# Antibody Fv mutations against a DUF6140 family protein

The target is a DUF6140 family protein from Bacteroidales.

Target sequence (residues written without a prefix): MALFKVSVIRSYRGPSVVIEPGMSVQVSQFQLIDPVCFNGGQSVQDAFMRIYGIDLKKAGLLNVAYLRSERIG

Starting Fv (heavy chain H: and light chain L:, each numbered sequentially): VH: QVQLVQSGAEVRKPGASTKVSCKASGYGFEYATFHWVRQAPGQGLEWMGIIDIRFDTTTYAQKLQGRVTMTRDTSTSTVYMELSSLRSEDTAVYYCARNNVEPPYPNDGMAYWGQGTLVTVSS VL: QSVLTQPSSVSGTPGQRVTISCSGSSSNIGVFLVNWYQQLPGTAPKLLIYGNSNRPSGVPDRFSGSKSGTSASLAISGLQSEDEADYYCAAVDISTASFVFGGGTKLTVL

A model of the two together, with the target as the first chain:
Amino acid sequence: MALFKVSVIRSYRGPSVVIEPGMSVQVSQFQLIDPVCFNGGQSVQDAFMRIYGIDLKKAGLLNVAYLRSERIG
Amino acid sequence: QVQLVQSGAEVRKPGASTKVSCKASGYGFEYATFHWVRQAPGQGLEWMGIIDIRFDTTTYAQKLQGRVTMTRDTSTSTVYMELSSLRSEDTAVYYCARNNVEPPYPNDGMAYWGQGTLVTVSS
Amino acid sequence: QSVLTQPSSVSGTPGQRVTISCSGSSSNIGVFLVNWYQQLPGTAPKLLIYGNSNRPSGVPDRFSGSKSGTSASLAISGLQSEDEADYYCAAVDISTASFVFGGGTKLTVL
């Protein structure tokens, strides 16, 4: 299992969703692949919903234009 | 438009190695994952492995572990697959493929495929 | 043998609806998304369905995918002669830490 930190790298301000740099989540997965793309980004989606109450998929923000992953473990 | 162009067909003897290249153009090379998939004559698709371009990390199919190496050259937007200790059963068309990373919905499906490279292993 | 099981062949006539099944397990389809690939004779595979049911740009809406439990299904409505091809399901398999393809299904249009 690898541990990734997924961080917001670009602000977005929409009608029902705001994200800003400094927001991040940690996710683990067995594949050494960007969590944003792996399995439809489901682990990142779930973590942002849990930590921030933000539905990234519904807002169109679950992508590499707004998020950056780093391996931390 | 993402395009993947592979190196040309090869003929190799048993015990040799082959290295197939896959030159990418278009959006998102640095964020992409690339798969190598082979297909023996008259057979189905066999996944060989994956390389994540940004992390420079690889995972290989268990049956090929120790014989396959995948690398990338970011300066030329090219990925490589090298298969060593070739056997006649390695005769196949070898494909590179990559995912779509374009906003808003990236995914891990193999959205773009190279044209394939026939590698023939014969004595 | 693949851990994803597909029928070896399926046939239909133009205008019909056909389905192609893909049976897996809790180590793959039960927990991961399913993708489908079409391979026309003599060509590279093409992504037909991703994320269980999404169509990439350029794929007609007569192709549809679905997933239930540990199985997935590809449906082709309004069958056409150019649909004659091999079809592969694919998913991540946690037990092998790999991407895996089903064995493939040859669709014949009669």
């Amino acid at each position: 299992m690898a541990l990734f930190k997924v961080s917001v790298i670009r602000s977005y301000r929409g009608p029902s969703v705001v994200i800003e740099p400094g927001m991040s989540v940690q996710v683990s997965q067995f594949q050494l692949i960007d969590p944003v793309c792996f399995n439809g980004g489901q682990s990142v989606q779930d973590a942002f919903m849990r930590i921030y109450g933000i539905d990234l998929k519904k807002a169109g923000l679950l992508n590499v234009a707004y998020l950056r992953s780093e391996r931390i473990g | 438009q993402v395009q993947l162009v592979q190196s040309g067909a090869e003929v190799r003897k048993p015990g040799a190695s082959t290295k197939v290249s896959c030159k990418a153009s278009g959006y998102g090379f640095e964020y992409a994952t690339f798969h190598w998939v082979r297909q023996a004559p008259g057979q189905g698709l066999e996944w060989m492995g994956i390389i994540d371009i940004r992390f420079d990390t690889t995972t290989y199919a268990q049956k090929l572990q120790g014989r396959v190496t995948m690398t990338r050259d970011t300066s030329t937007s090219t990925v490589y697959m090298e298969l060593s200790s070739l056997r006649s059963e390695d005769t196949a068309v070898y494909y590179c493929a990559r995912n779509n990373v374009e906003p808003p919905y990236p995914n891990d499906g193999m959205a773009y495929w190279g044209q394939g490279t026939l590698v023939t292993v014969s004595s | 043998q693949s851990v994803l099981t597909q029928p070896s062949s399926v046939s239909g006539t133009p205008g019909q609806r056909v389905t192609i099944s893909c049976s897996g397990s809790s180590s793959n389809i039960g927990v991961f998304l399913v993708n489908w690939y079409q391979q026309l004779p003599g060509t590279a595979p093409k992504l037909l369905i991703y994320g269980n049911s999404n169509r990439p740009s350029g794929v007609p809406d007569r192709f549809s995918g679905s997933k239930s439990g540990t199985s997935a299904s590809l449906a082709i409505s309004g069958l056409q002669s150019e649909d004659e091809a091999d079809y592969y399901c694919a998913a991540v398999d946690i037990s092998t830490a790999s991407f895996v393809f089903g064995g493939g299904t040859k669709l014949t249009v009669l």

All complexes here are computer models, and the binding outcomes drawn from them are predictions, not measurements.

## Step 1: H:N107H

H:N107H, in CDR-H3, ranks about level with the starting design, which remains the template for the next mutation. Asparagine and histidine both only graze target C37, and nothing else is gained as H:D52 loses its packing against I33.

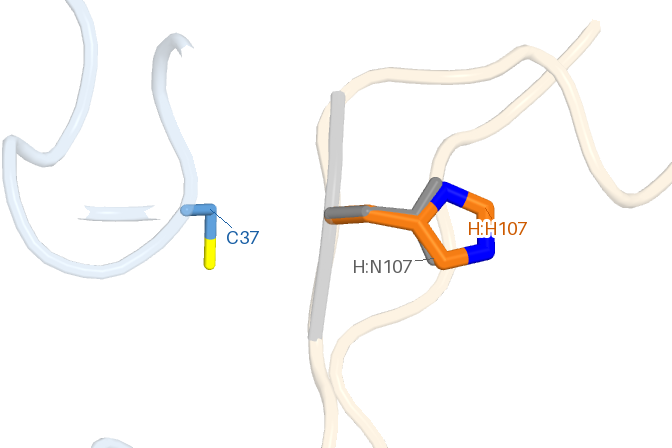
H:N107H beside target C37, with the old side chain gray, the new one orange and target residues blue. In every panel, a dashed line is a polar contact in that particular model; the text counts only contacts that most of the models share.

## Step 2: H:P106A

H:P106A is predicted to boost binding and enters the template. Proline at this CDR-H3 position rests against target N63, whereas alanine also reaches V36 and C37. Elsewhere, H:Y31 picks up R68 and H:V101 picks up V64. The smaller, less constrained residue probably lets CDR-H3 settle closer to the target's loops.

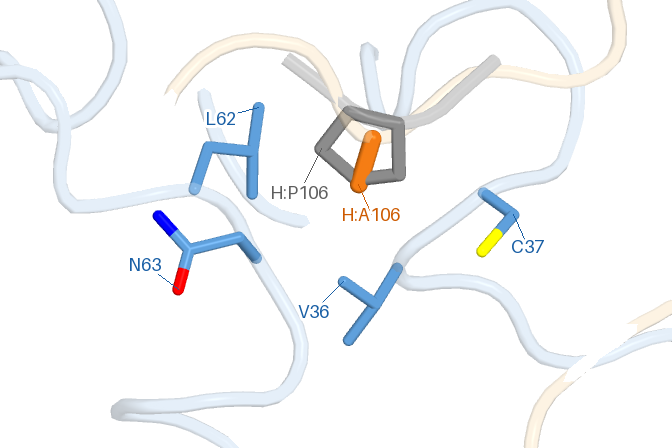
H:P106A among target V36, C37, L62 and N63.

## Step 3: L:F32Q

With L:F32Q in CDR-L1, the design ranks worse, so the template is kept. The phenyl ring lies against target F38 and N39, while glutamine hardly reaches either. Lost packing is the likely cost in this background.

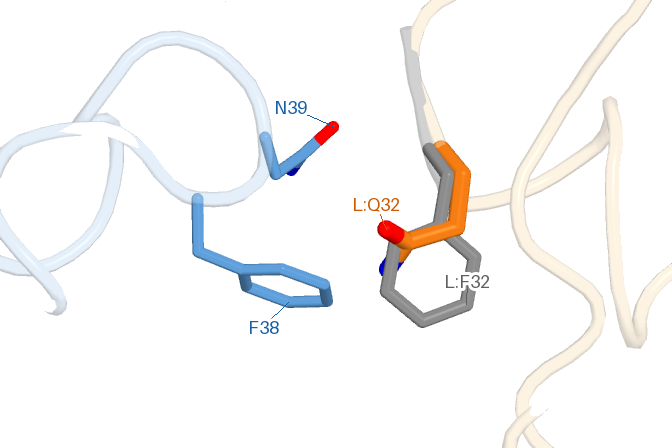
L:F32Q next to target F38 and N39.

## Step 4: H:T33S, H:N107H and L:L33Y

Together, H:T33S, H:N107H and L:L33Y are expected to help, and all three are carried forward. L:Y33 keeps the leucine's packing and backbone hydrogen bond with target N39, extends to G40, and hydrogen-bonds to the helix residues Q42 and K57. In CDR-H1, H:S33 sits against I33, which threonine only brushed, while H:H107 stays at the fringe.

CDR-H2 also adjusts, gaining contacts with Q31 and L32 and giving up others with I33 and D34. H:N107H made little difference alone, which points toward the other two mutations, but their effects cannot be separated.

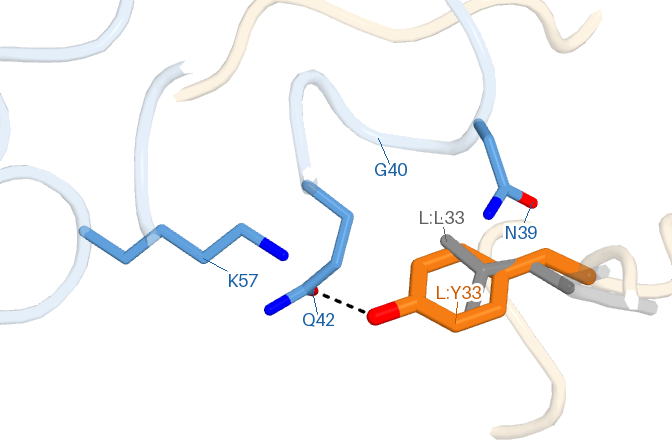
L:L33Y with target N39, G40, Q42 and K57.

## Step 5: H:P104G and L:Y33S

Pairing H:P104G with L:Y33S is predicted to diminish binding sharply, and neither is kept. L:S33 still hydrogen-bonds to target N39 but lacks the tyrosine's packing and its reach to Q42 and K57. In CDR-H3, glycine loses the proline's backbone hydrogen bond to N63. The bonds from H:V101 to V64 and H:R54 to S69 also disappear, as does the contact of H:Y31 with R68. Either mutation could contribute.

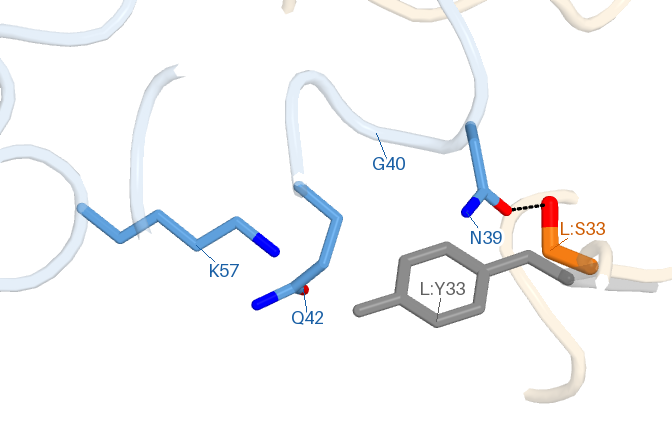
L:Y33S with target N39, G40, Q42 and K57.

## Step 6: H:P104G and H:Y105F

The combination of H:P104G and H:Y105F ranks far worse, leaving the template unchanged. H:Y105 only skims target K57 and L62, and phenylalanine makes no lasting contact. The bond to N63 is lost again, along with the same H:Y31, H:R54 and H:V101 contacts as in step 5. This shared pattern suggests that rigid proline holds CDR-H3 in a shape that flexible glycine cannot maintain, although neither step isolates H:P104G.

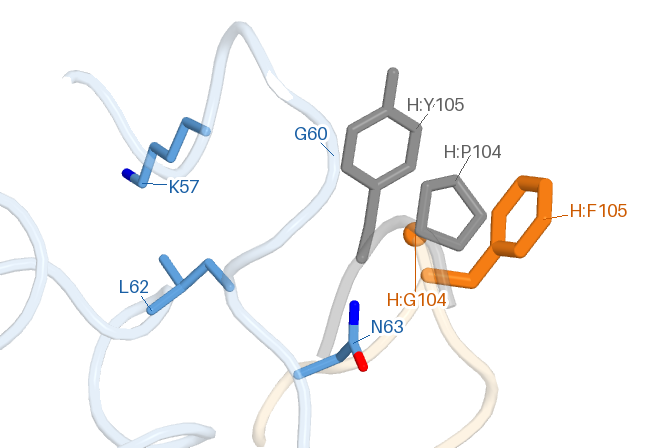
H:P104G and H:Y105F near target K57, G60, L62 and N63.

## Step 7: H:D52F

H:D52F, in CDR-H2, leaves predicted binding essentially unchanged and is not adopted. Aspartate makes only glancing contact with target I33 and D34, while the ring packs against both, plus F4 and L32. Nearby, H:F55 trades S69 for R71. The contacts do not explain why the added packing brings no benefit.

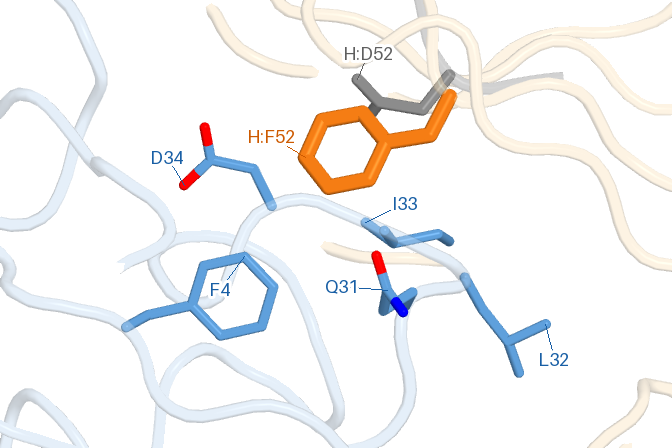
H:D52F with target F4, Q31, L32, I33 and D34.

## Step 8: L:V31L

L:V31L is expected neither to help nor to hurt, so valine stays. Both side chains sit at the edge of the interface, scarcely meeting target N39, and the extra carbon appears to find nothing to cover.

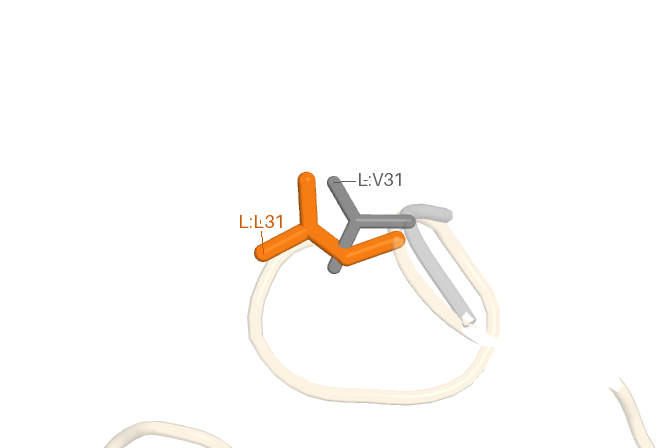
L:V31L, with no target residue close enough to be drawn.

## Step 9: H:D108Y and L:F32R

Combining H:D108Y and L:F32R is expected to hurt badly, and the pair is dropped. In the template, H:D108 hydrogen-bonds to the backbone of target C37 and N39, while L:F32 covers F38 and N39. The mutant cannot be placed reliably on the target, so its contacts are unknown. A bulky ring and a long cationic side chain may together disrupt the fit around this loop.

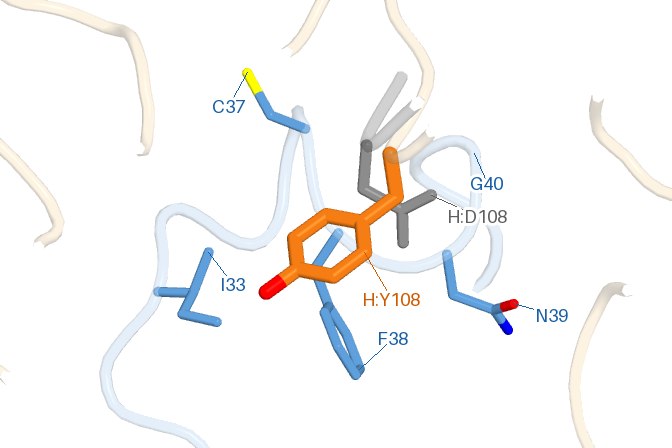
H:D108Y with target I33, C37, F38, N39 and G40.

## Step 10: H:Y27M, H:Y31S and H:D108N

The triple mutant H:Y27M, H:Y31S and H:D108N ranks worse and is set aside. In CDR-H1, H:M27 loses a faint contact with target V64 and A65, and H:S31 keeps V64 but no longer reaches R68. H:N108 retains the backbone pairing with C37 but loses the bond to the N39 backbone, plausibly because an amide is a weaker acceptor than a carboxylate. A new bond from H:Y105 to the K57 backbone apparently fails to compensate. No single mutation can be blamed.

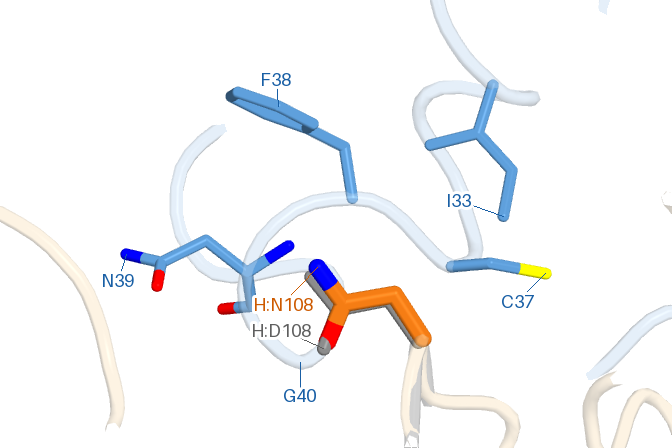
H:D108N with target I33, C37, F38, N39 and G40.

## Step 11: L:F32Q and L:Y33M

L:F32Q with L:Y33M is predicted to boost binding, and this design becomes the template. L:Q32 rests against target N39 but gives up F38. L:M33 preserves the packing and backbone hydrogen bond with N39, without the tyrosine's contacts to G40, Q42 and K57.

These losses do not account for an improvement. Glutamine ranked worse in step 3, beside L:L33, so its effect may depend on its neighbor, or methionine may outweigh its cost.

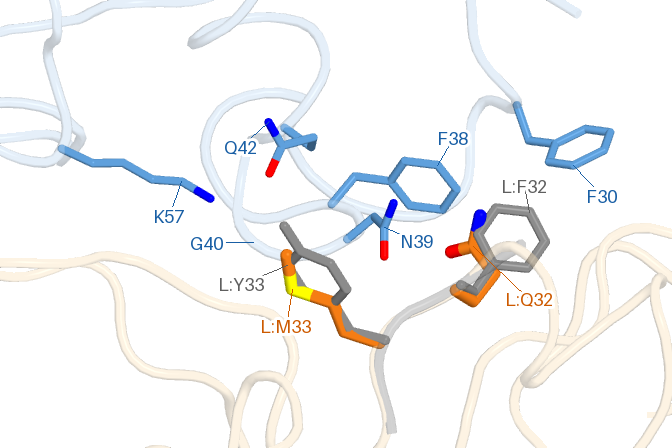
L:Y33M and L:F32Q with target F30, F38, N39, G40, Q42 and K57.

## Step 12: L:M33Q

After L:M33Q the design ranks about the same, and methionine is retained. Glutamine makes the same contacts with target N39 and adds a hydrogen bond to the G40 backbone. The two side chains are similar in length, suggesting that covering N39 matters more here than polarity.

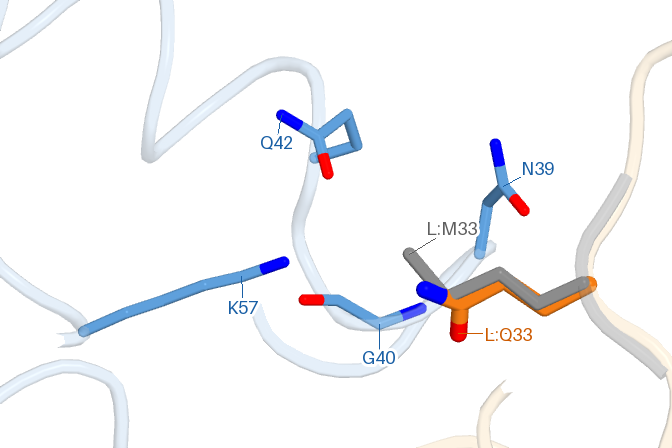
L:M33Q near target N39, G40, Q42 and K57.

## Step 13: H:F55G and H:T57I

The CDR-H2 mutations H:F55G and H:T57I are predicted to diminish binding, so the template stands. Glycine removes the ring that lies across target strand residues F4, S69 and E70. Isoleucine still touches Q31 but has no hydroxyl to hydrogen-bond with it, and H:N99 also loses contact with I33. Both the missing ring and the missing bond are plausible causes.

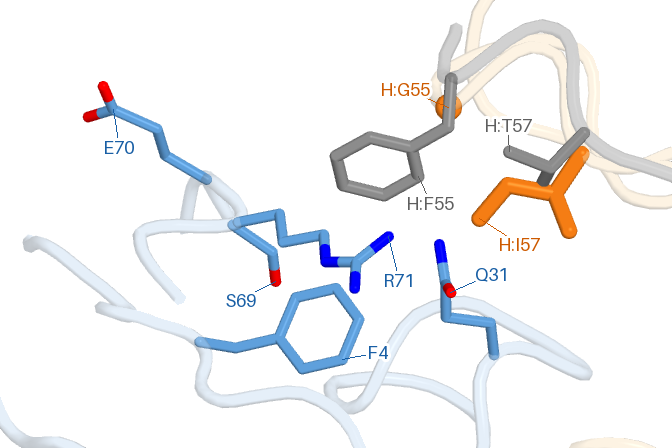
H:F55G and H:T57I with target F4, Q31, S69, E70 and R71.

## Step 14: H:P103F, H:P104R and H:A106Y

A design carrying H:P103F, H:P104R and H:A106Y ranks far worse and is discarded. H:F103 meets target N63 and A65 as proline does, but H:R104 loses the backbone bond to N63. H:Y106 keeps V36 and C37 and gains D34 and V64, at the expense of the alanine's N63 contact and backbone pairing with L62. The Fv shifts on the target, with H:Y31 leaving V64 and R68 and H:S33 leaving I33. The enlarged loop probably no longer fits its original seat.

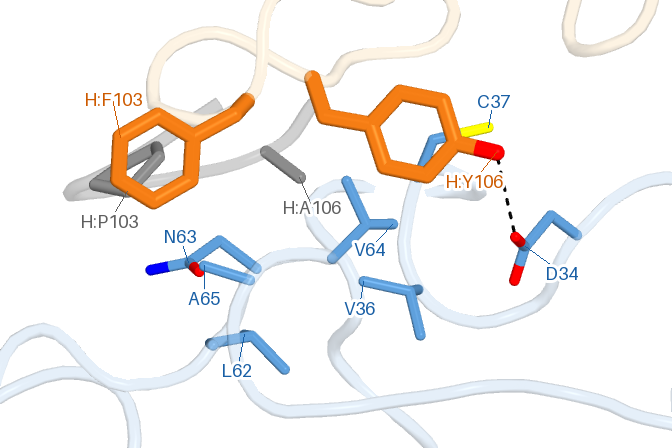
H:A106Y and H:P103F with target D34, V36, C37 and L62 through A65.

## Step 15: H:A106W

On its own, H:A106W is expected to hurt greatly, and alanine stays. Tryptophan spreads over target C37, G40, G41, L62 and N63, but loses V36 and replaces the backbone pairing with L62 by a side-chain hydrogen bond. Packing of H:Y31 on R68, H:S33 on I33 and H:T57 on Q31 is lost, although CDR-H2 gains contacts with I33 and D34. The large indole seems to disturb the seating of the other loops.

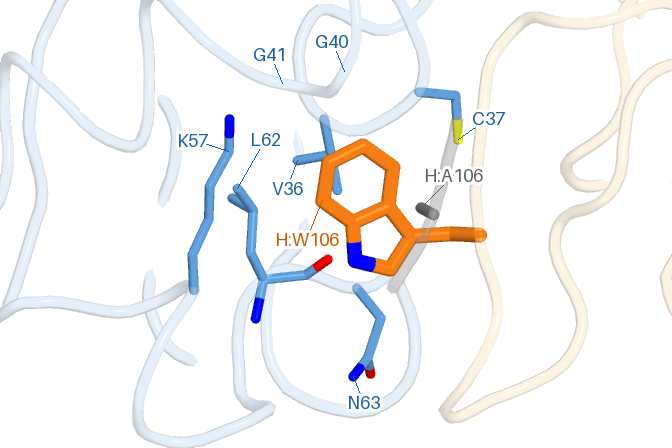
H:A106W among target V36, C37, G40, G41, K57, L62 and N63.

## The resulting design and the target's preferences

The best design is the template from step 11, which ranks far better than the start. It carries H:T33S, H:P106A, H:N107H, L:F32Q and L:L33M.

Final sequence: VH: QVQLVQSGAEVRKPGASTKVSCKASGYGFEYASFHWVRQAPGQGLEWMGIIDIRFDTTTYAQKLQGRVTMTRDTSTSTVYMELSSLRSEDTAVYYCARNNVEPPYAHDGMAYWGQGTLVTVSS VL: QSVLTQPSSVSGTPGQRVTISCSGSSSNIGVQMVNWYQQLPGTAPKLLIYGNSNRPSGVPDRFSGSKSGTSASLAISGLQSEDEADYYCAAVDISTASFVFGGGTKLTVL

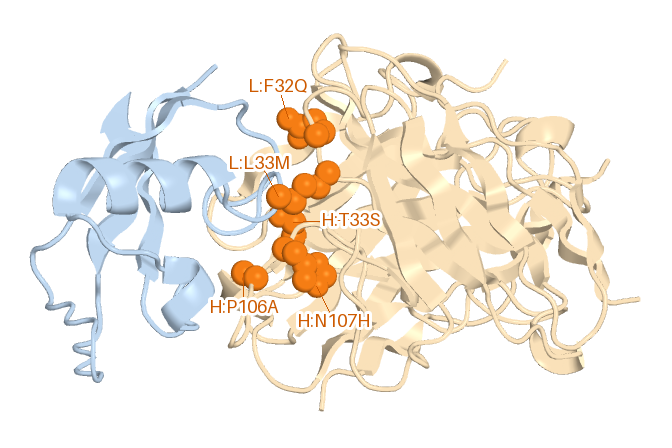
The final complex, with the target pale blue, the binder pale orange and side chains that differ from the start as orange spheres.

The predictions favor a CDR-H3 that lies close enough to bond through its backbone: H:V101 to target V64, H:P104 to N63, H:A106 to L62 and H:D108 to C37. The clearest preference is for small alanine at H:106. Combined mutations also support keeping proline at H:104 and aspartate at H:108.

Around that core, the models favor aromatic rings at H:31, against V64 and R68, and at H:55, against F4, S69 and E70, with a hydroxyl at H:57 for Q31, though none was varied alone. L:33 appears to suit a side chain long enough to cover N39, such as methionine or glutamine, and L:32 is best judged together with it. Hydrophobic H:I50, L:V92, L:I94 and L:F99 cover the target's F30, L32, I33 and F38 patch and remain untested.

The predictions disfavor bulky aromatics at H:106, and combinations that replace H:P104 or H:D108 or strip the rings from H:31 or H:55. Added contacts alone, as with H:D52F and L:M33Q, are not enough to improve predicted binding.